The target is the acyl carrier protein of Nitrosomonas marina: MSANKVVKGILSEKLGVDRRSIRMESRIGDDLGADSLKYLEIIIALESGLDIRIEDADAEKVVTVRDLLDVVRNEVDLKRQAKAA

The starting binder is a nanobody, numbered sequentially rather than by an antibody scheme: QVQLVESGGGLVQAGGSLRLSCAASGRTISDYIMGWFRQAPGKEREFVAAISGDGSTTYYADSVKGRFTISRDNAKNTVYLQMNSLKPEDTAVYYCAAFPPDFGDRTRGSFTAYWGQGTQVTVSS

Predicted complex (target, then binder):
């Protein structure tokens, strides 16, 4: 399952929003309604669902869905590269 | 700068109870989201419980719902985890974490979460 599908699925589930309404430019707080506790839940779900580690400093810089997807993709790519080495 | 120190861990028989404490120093944490996480040997760190700054909202992992209660005493700058009906599966190092209220909101600036050093909880059968 692609990182895009996983990220949108978790956002939809945790925030109660329609997956089809989630755009790359959507702001996770302002547009999708996440407060800081919900955002923490989302990060935890992503780490578990993709078996990755998202550093606190990276998570704190996320504003949009695109930002979150970029962080997630980077961690998935690093994990894939480490396995292939 | 916030320093978090967990205490209250130990060895307990299944079905028993423990109360963990997390004392904060260096800064008042009254508006921080506070959380408990745990890590068992050979497993990823997992979320246990979180509580809002004013204590009005709590969130629990499904595996601990009904057995664990997170609470806070802002006057003492301390967060607690009451653990009841303990199971061997609850064996882990338990960590306290503090997340600023603007976590994930870049309009307030970037801010690193603070983590304690952990306290060991061992539940024997």
């Amino acid at each position: 399952m692609s990182a895009n599908k996983v990220v949108k699925g978790i956002l939809s589930e945790k925030l109660g929003v329609d997956r089809r309404s989630i755009r790359m430019e959507s702001r996770i707080g302002d547009d999708l309604g996440a407060d800081s506790l919900k955002y923490l839940e989302i990060i935890i779900a992503l780490e578990s669902g993709l078996d990755i580690r998202i550093e606190d400093a990276d998570a704190e810089k996320v504003v949009t869905v695109r930002d979150l997807l970029d962080v997630v993709r980077n961690e998935v790519d690093l994990k894939r590269q480490a396995k292939a080495a | 700068q916030v320093q978090l120190v967990e205490s209250g861990g130990g060895l307990v028989q299944a079905g028993g109870s423990l109360r963990l404490s997390c004392a904060a120093s260096g800064r008042t944490i009254s508006d921080y989201i506070m959380g408990w996480f745990r890590q068992a040997p050979g497993k990823e760190r997992e979320f246990v419980a979180a509580i809002s700054g004013d204590g009005s909202t709590t969130y629990y992992a499904d595996s601990v719902k009904g057995r664990f209660t997170i609470s806070r005493d802002n006057a003492k700058n301390t967060v607690y985890l009451q653990m009841n009906s303990l199971k061997p599966e609850d064996t882990a190092v338990y960590y306290c974490a503090a997340f600023p209220p603007d976590f994930g909101d870049r309009t307030r600036g970037s801010f690193t979460a603070y983590w304690g050093q952990g306290t060991q909880v061992t539940v024997s059968s």

The site is mostly helical. The target offers a hydrophobic patch of Leu37, Tyr39, Leu40 and Ile44, alongside polar Ser36 and acidic Glu41, Asp56 and Glu60. The nanobody meets it with all three CDR loops and some framework residues. Every structure here is computed, and every statement about binding rests on a prediction rather than a measurement.

Each variant changes the nanobody and is compared with the parent, the best design so far.

## Variant 1: P101I+R106K

We begin in CDR3, where Pro101 makes a backbone hydrogen bond to the target's Ser36 and Arg106 grazes its Val63. With P101I+R106K, predicted affinity decreases. No reliable pose emerges. Losing proline's rigidity may unsettle the loop, but we cannot separate the two changes.

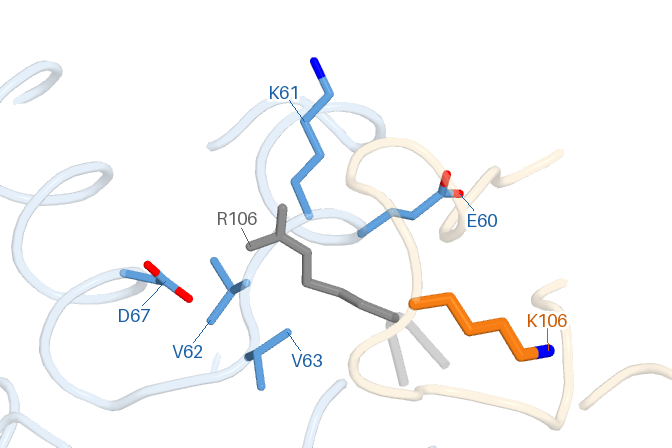
R106K overlaid on the parent's pose near Glu60, Val62 and Val63, with the old side chain gray, the new one orange and target residues blue. Only one of the repeated predictions is pictured each time, with dashes for its possible hydrogen bonds; some don't hold up in repeat predictions, and the text doesn't count them.

## Variant 2: D102Y

D102Y replaces a CDR3 aspartate that only brushes the target's Ser36. Predicted affinity decreases, and the binder cannot be placed with confidence. So marginal a contact does not explain the loss.

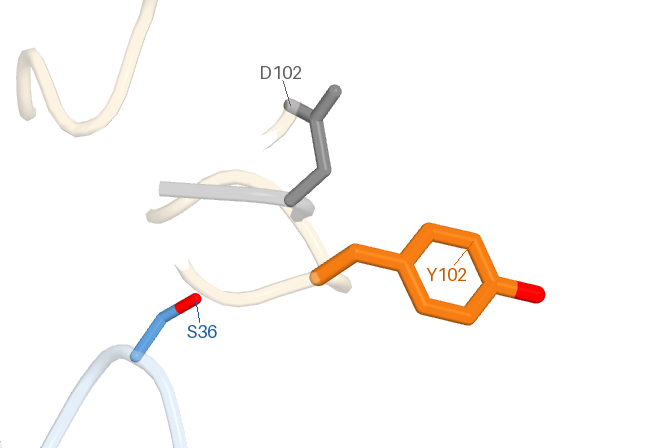
D102Y beside the target's Ser36.

## Variant 3: F111L

Phe111, also in CDR3, lies just within reach of the target's Glu60. F111L brings a decrease in predicted affinity and leaves the pose uncertain. The ring may support the loop in a way that leucine cannot.

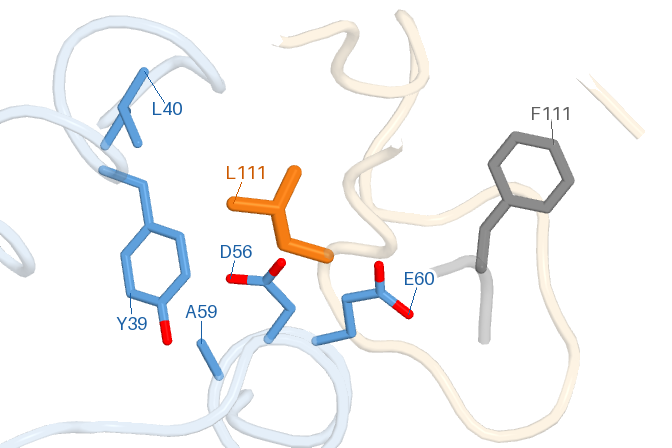
F111L overlaid on the parent's pose, near the target's Tyr39, Leu40 and Glu60.

## Variant 4: F103D

F103D alters a CDR3 residue that rests against the target's Tyr39, Leu40 and Glu60 and bonds to Ser36 through its backbone. Predicted affinity decreases, with no trustworthy pose. Aspartate probably suits this spot poorly, since it gives up hydrophobic surface and brings negative charge toward an acidic region.

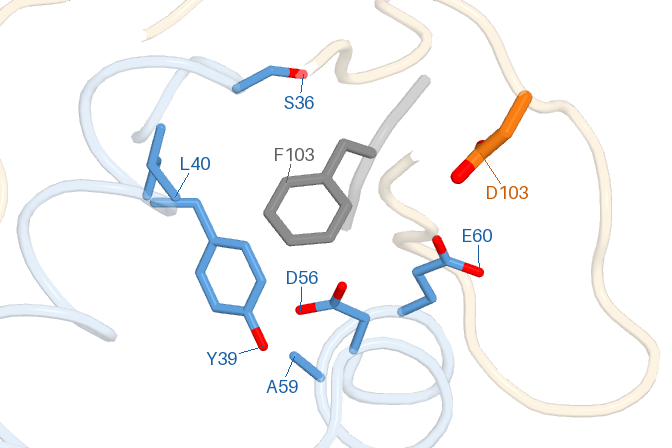
F103D overlaid on the parent's pose, among the target's Ser36, Tyr39, Leu40 and Glu60.

## Variant 5: I33V

In CDR1, Ile33 lies against the target's Ser36 and Leu37. I33V removes one methylene group, and predicted affinity increases.

Valine keeps both contacts, and others appear. The binder's Arg45 forms a salt bridge with Asp56, its Phe103 reaches Gly29, and its Phe111 meets Leu40. The smaller side chain may let the whole binder settle more snugly. This variant becomes the parent.

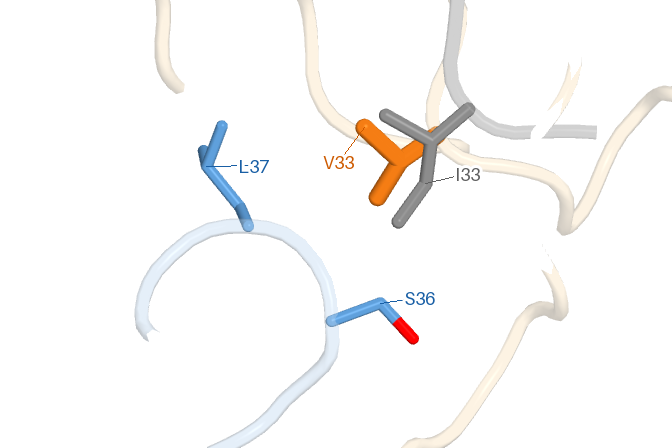
I33V against the target's Ser36 and Leu37.

## Variant 6: P100S

In this parent, Pro100 of CDR3 hydrogen-bonds through its backbone to the target's Ser36. P100S yields an increase in predicted affinity. Serine makes the same bond, so the contacts offer no explanation, though a less constrained backbone might help the loop fit. We carry P100S forward with I33V.

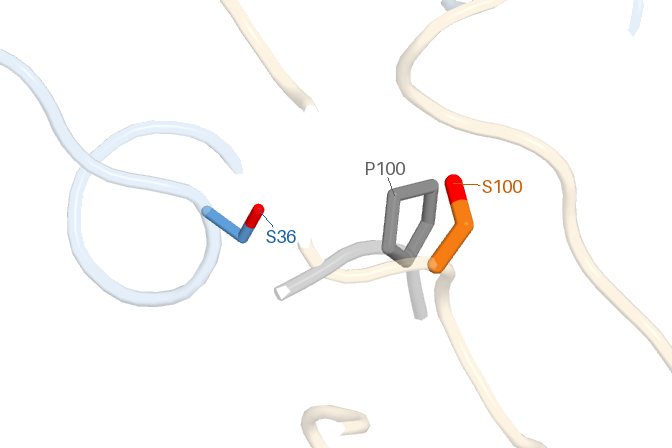
P100S next to the target's Ser36.

## Variant 7: F111L

We try F111L in a new setting, where Phe111 lies across the target's Ser36, Tyr39 and Leu40. Predicted affinity decreases.

Leucine keeps Tyr39 and Leu40 but misses Ser36. The binder's Ser100 loses its bond to Ser36, and its Phe103 leaves Ile28 and Ala34, although its Tyr59 gains a hydrogen bond to Lys14. The ring seems to brace the surrounding loop.

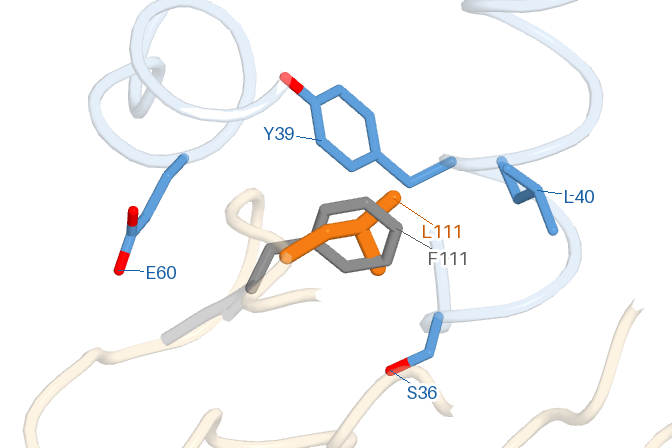
F111L with the target's Ser36, Tyr39, Leu40 and Glu60.

## Variant 8: F99L+F103K

F99L+F103K replaces two CDR3 rings. Phe99 sits on the target's Leu40, and Phe103 now nestles among Ile28, Gly29, Ala34, Ser36 and Tyr39. Predicted affinity decreases sharply, and no dependable pose remains. A charge in that largely nonpolar hollow is a plausible cost, as is thinner cover over Leu40, but neither is tested alone.

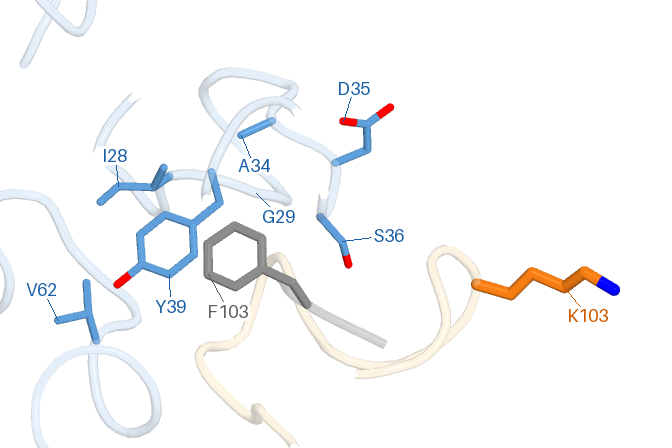
F103K overlaid on the parent's pose, among the target's Ile28, Gly29, Ala34, Ser36 and Tyr39.

## Variant 9: Y59R+G109H

Tyr59 in CDR2 leans on the target's Glu41 and Ile44, while Gly109 in CDR3 hardly reaches Glu60. For Y59R+G109H, predicted affinity decreases.

Arg59 forms a salt bridge with Glu41, but gives up Ile44 and approaches the target's Lys38, a like charge. His109 meets Val63, and the binder's Phe111 loses Ser36. The lost packing and the repulsion may outweigh the gains, though either change could be responsible.

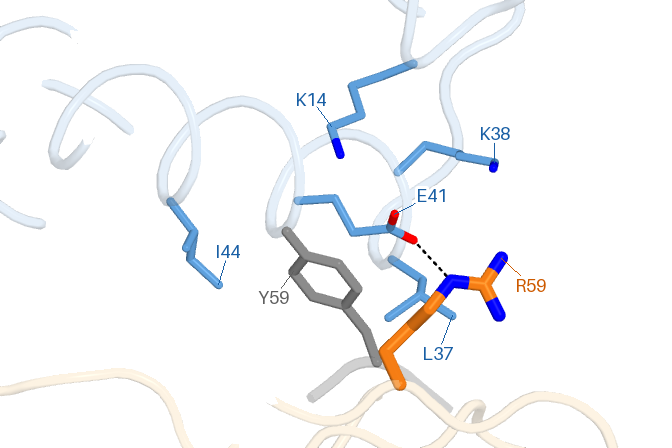
Y59R near the target's Lys38, Glu41 and Ile44.

## Variant 10: S52T

S52T adds a methyl group to a CDR2 serine that skims the target's Leu37. The result is a decrease in predicted affinity. Threonine does pack against Leu37, but the binder's Tyr59 loses Ile44. Extra bulk here may nudge CDR2 away from a more useful contact.

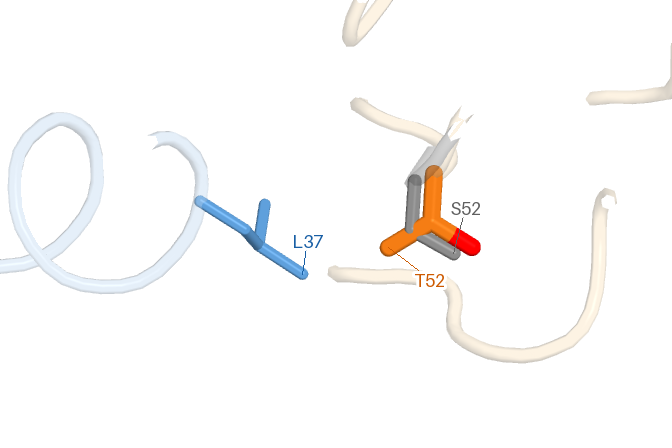
S52T beside the target's Leu37.

## Variant 11: T112R

Thr112 in CDR3 hydrogen-bonds to the target's Glu60. With T112R, predicted affinity is essentially unchanged, and the parent stays. Arginine lies along Glu60 and forms a salt bridge with it. That pairing may only repay the cost of stripping water from the charges and ordering a long side chain.

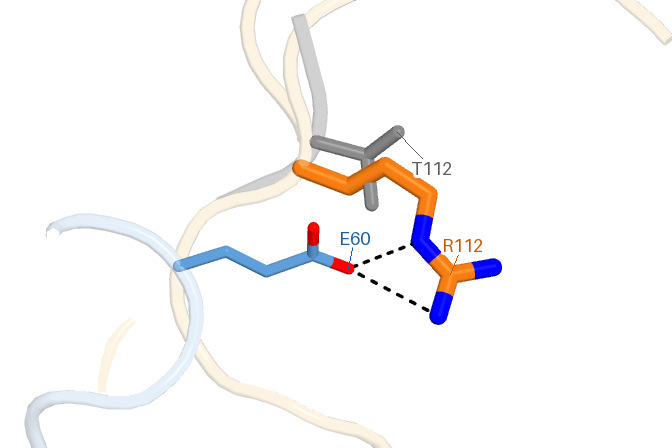
T112R facing the target's Glu60.

## Variant 12: F99W+F111L

F99W+F111L alters two binder residues that share the target's Leu40, with Phe111 also touching Ser36 and Tyr39. We see a large decrease in predicted affinity.

Trp99 still contacts Leu40, but Leu111 keeps only Tyr39. F111L alone costs less on this parent, so tryptophan probably adds to the loss, perhaps by crowding its neighbor away from Leu40.

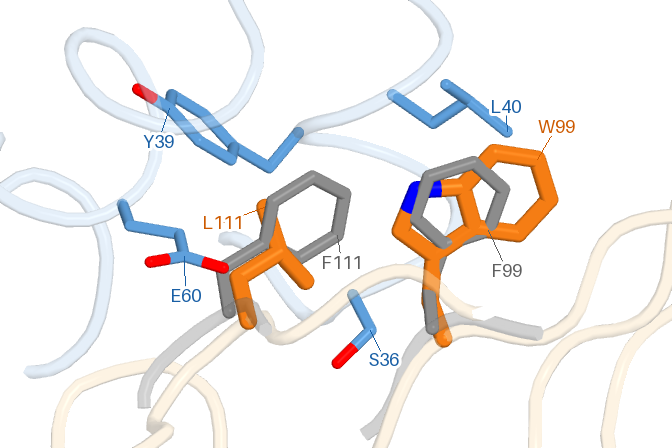
F99W+F111L around the target's Ser36, Tyr39 and Leu40.

## Variant 13: Y59N+F103W

Y59N+F103W changes the tyrosine on the target's Glu41 and Ile44, and the phenylalanine in the hollow by Ile28, Gly29 and Tyr39. Predicted affinity decreases steeply.

Asn59 hydrogen-bonds to Glu41 but loses Ile44. Trp103 keeps most of the old contacts and bonds to the backbone of Val62, yet leaves Ser36. The binder's Thr112 also loses its bond to Glu60. The larger ring may displace CDR3, but this variant alone cannot apportion the loss.

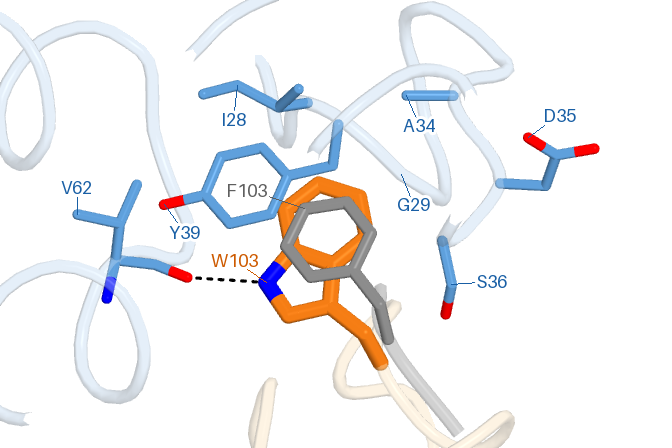
F103W among the target's Ile28, Gly29, Ala34, Tyr39 and Val62.

## Variant 14: Y59N

Now Y59N stands alone, replacing the ring that spans the target's Glu41 and Ile44. Predicted affinity decreases, though less than with the pair.

Asparagine again bonds to Glu41 and misses Ile44, suggesting that a polar contact cannot substitute for the ring's packing. The comparison also implies that F103W carries its own cost in the previous variant.

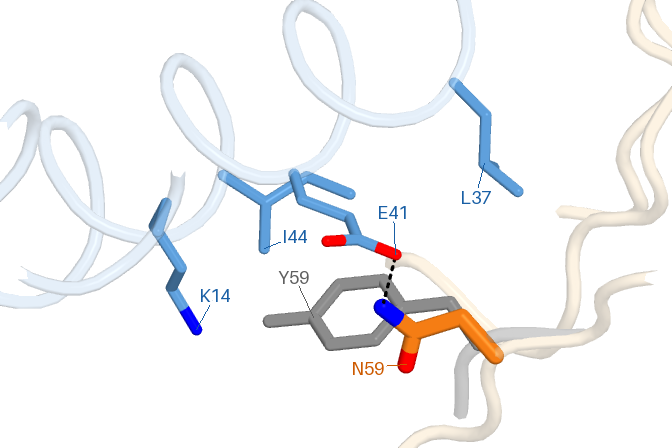
Y59N near the target's Glu41 and Ile44.

## Variant 15: D102Y+F103Y

Asp102 still only grazes the target's Ser36, and Phe103 occupies the hollow by Ile28, Gly29, Ala34 and Tyr39. With D102Y+F103Y, predicted affinity increases.

Tyr102 remains peripheral. Tyr103 keeps Ile28, Gly29, Ser36 and Tyr39 but not Ala34, and the binder's Arg106 now rests on Val63. Tyrosine preserves the ring at 103, and removing aspartate may ease repulsion from an acidic target. However, D102Y alone lowers predicted affinity in the starting design, so context may matter, and neither change can take the credit. Both join the parent.

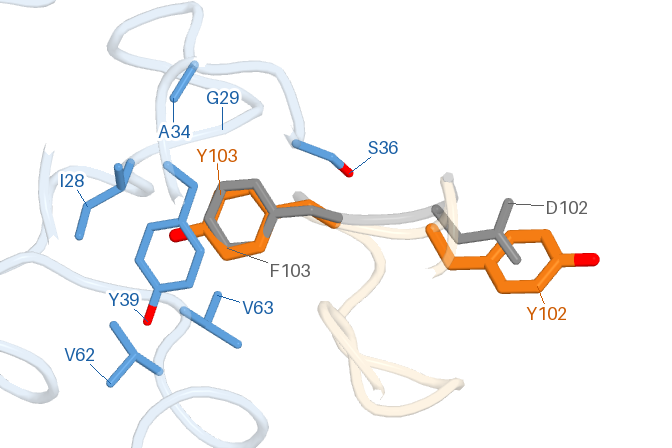
D102Y+F103Y with the target's Ile28, Gly29, Ser36, Tyr39 and Val63.

## Variant 16: F99N+G109R

F99N+G109R replaces the ring on the target's Leu40 and the glycine at the fringe of Glu60. Predicted affinity decreases markedly, and the binder has no well-defined pose. Asparagine is a poor partner for leucine, and the loop may need glycine's flexibility. Either could contribute.

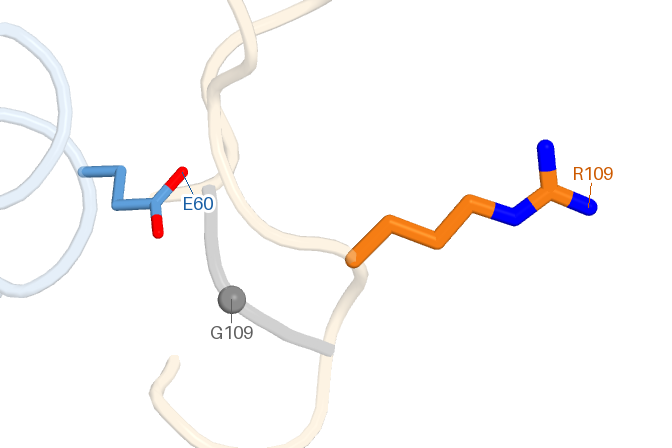
G109R near the target's Glu60.

## Variant 17: V33I+S110W

Val33 contacts the target's Ser36 and Leu37, and Ser110 in CDR3 lightly touches Glu60. V33I+S110W produces a large decrease in predicted affinity.

Ile33 keeps its contacts, and Trp110 packs against Glu60 and hydrogen-bonds to the backbones of Glu60 and Val62. But the binder's Phe111 loses Leu40, a contact that first appeared with I33V. Restoring isoleucine may undo that fit, or tryptophan may shift the loop.

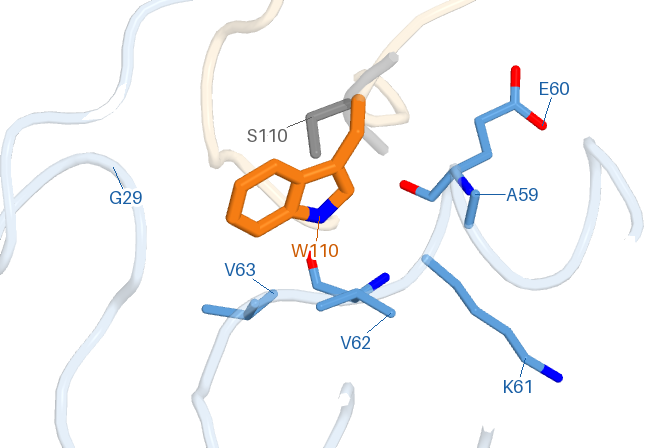
S110W near the target's Glu60, Lys61 and Val62.

## Variant 18: F111L

In the present parent, Phe111 rests on the target's Tyr39 and Leu40. With F111L, predicted affinity decreases.

Leucine retains only Tyr39. The binder's Ser110 gains a bond to the backbone of Glu60, but its Thr57 loses Leu37. Across the backgrounds tried, leucine seems unable to match the ring's reach and support.

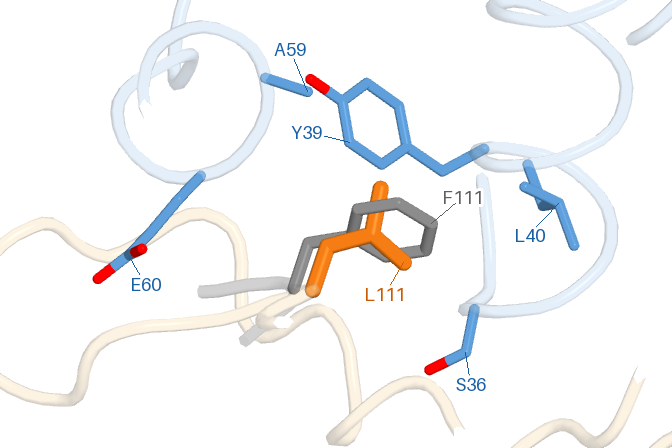
F111L with the target's Tyr39, Leu40 and Glu60.

## What the target wants

The best design is variant 15, carrying I33V+P100S+D102Y+F103Y: QVQLVESGGGLVQAGGSLRLSCAASGRTISDYVMGWFRQAPGKEREFVAAISGDGSTTYYADSVKGRFTISRDNAKNTVYLQMNSLKPEDTAVYYCAAFSPYYGDRTRGSFTAYWGQGTQVTVSS

Its interface is confidently modelled, and its predicted affinity is far higher than at the start.

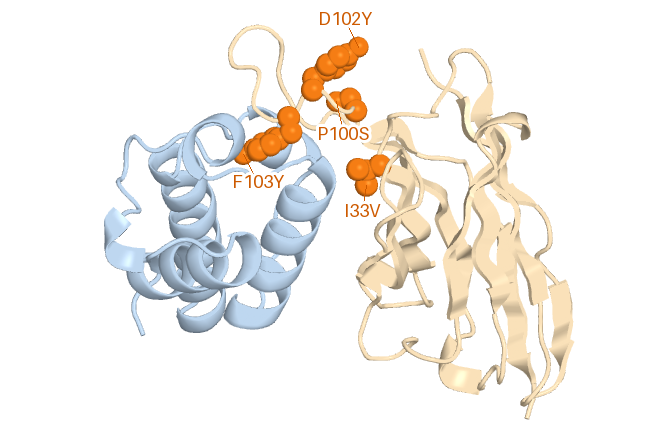
The final complex, with the target pale blue, the binder pale orange and side chains that differ from the start as orange spheres.

The predictions favor an aromatic core in CDR3. Phenylalanines at binder positions 99 and 111 cover the target's Leu40, with Phe111 also on Tyr39. Position 103 suits phenylalanine or tyrosine against Ile28, Gly29 and Tyr39. The binder's Tyr59 and Phe47 cover Ile44.

Around Ser36 and Leu37, the predictions favor compact side chains, with valine at 33 and serine at 52, alongside serine at 100. Polar contacts line the edge, where the binder's Thr112 bonds to Glu60, its Trp115 to Asp56 and its Glu44 to Arg53. Arginine at 112 is tolerated but brings no predicted gain.

The changes to avoid are charge at 103, leucine at 111 and, on evidence from paired changes, tryptophan at 99 or 103. Above all, the predictions disfavor trading hydrophobic packing for an extra hydrogen bond or salt bridge.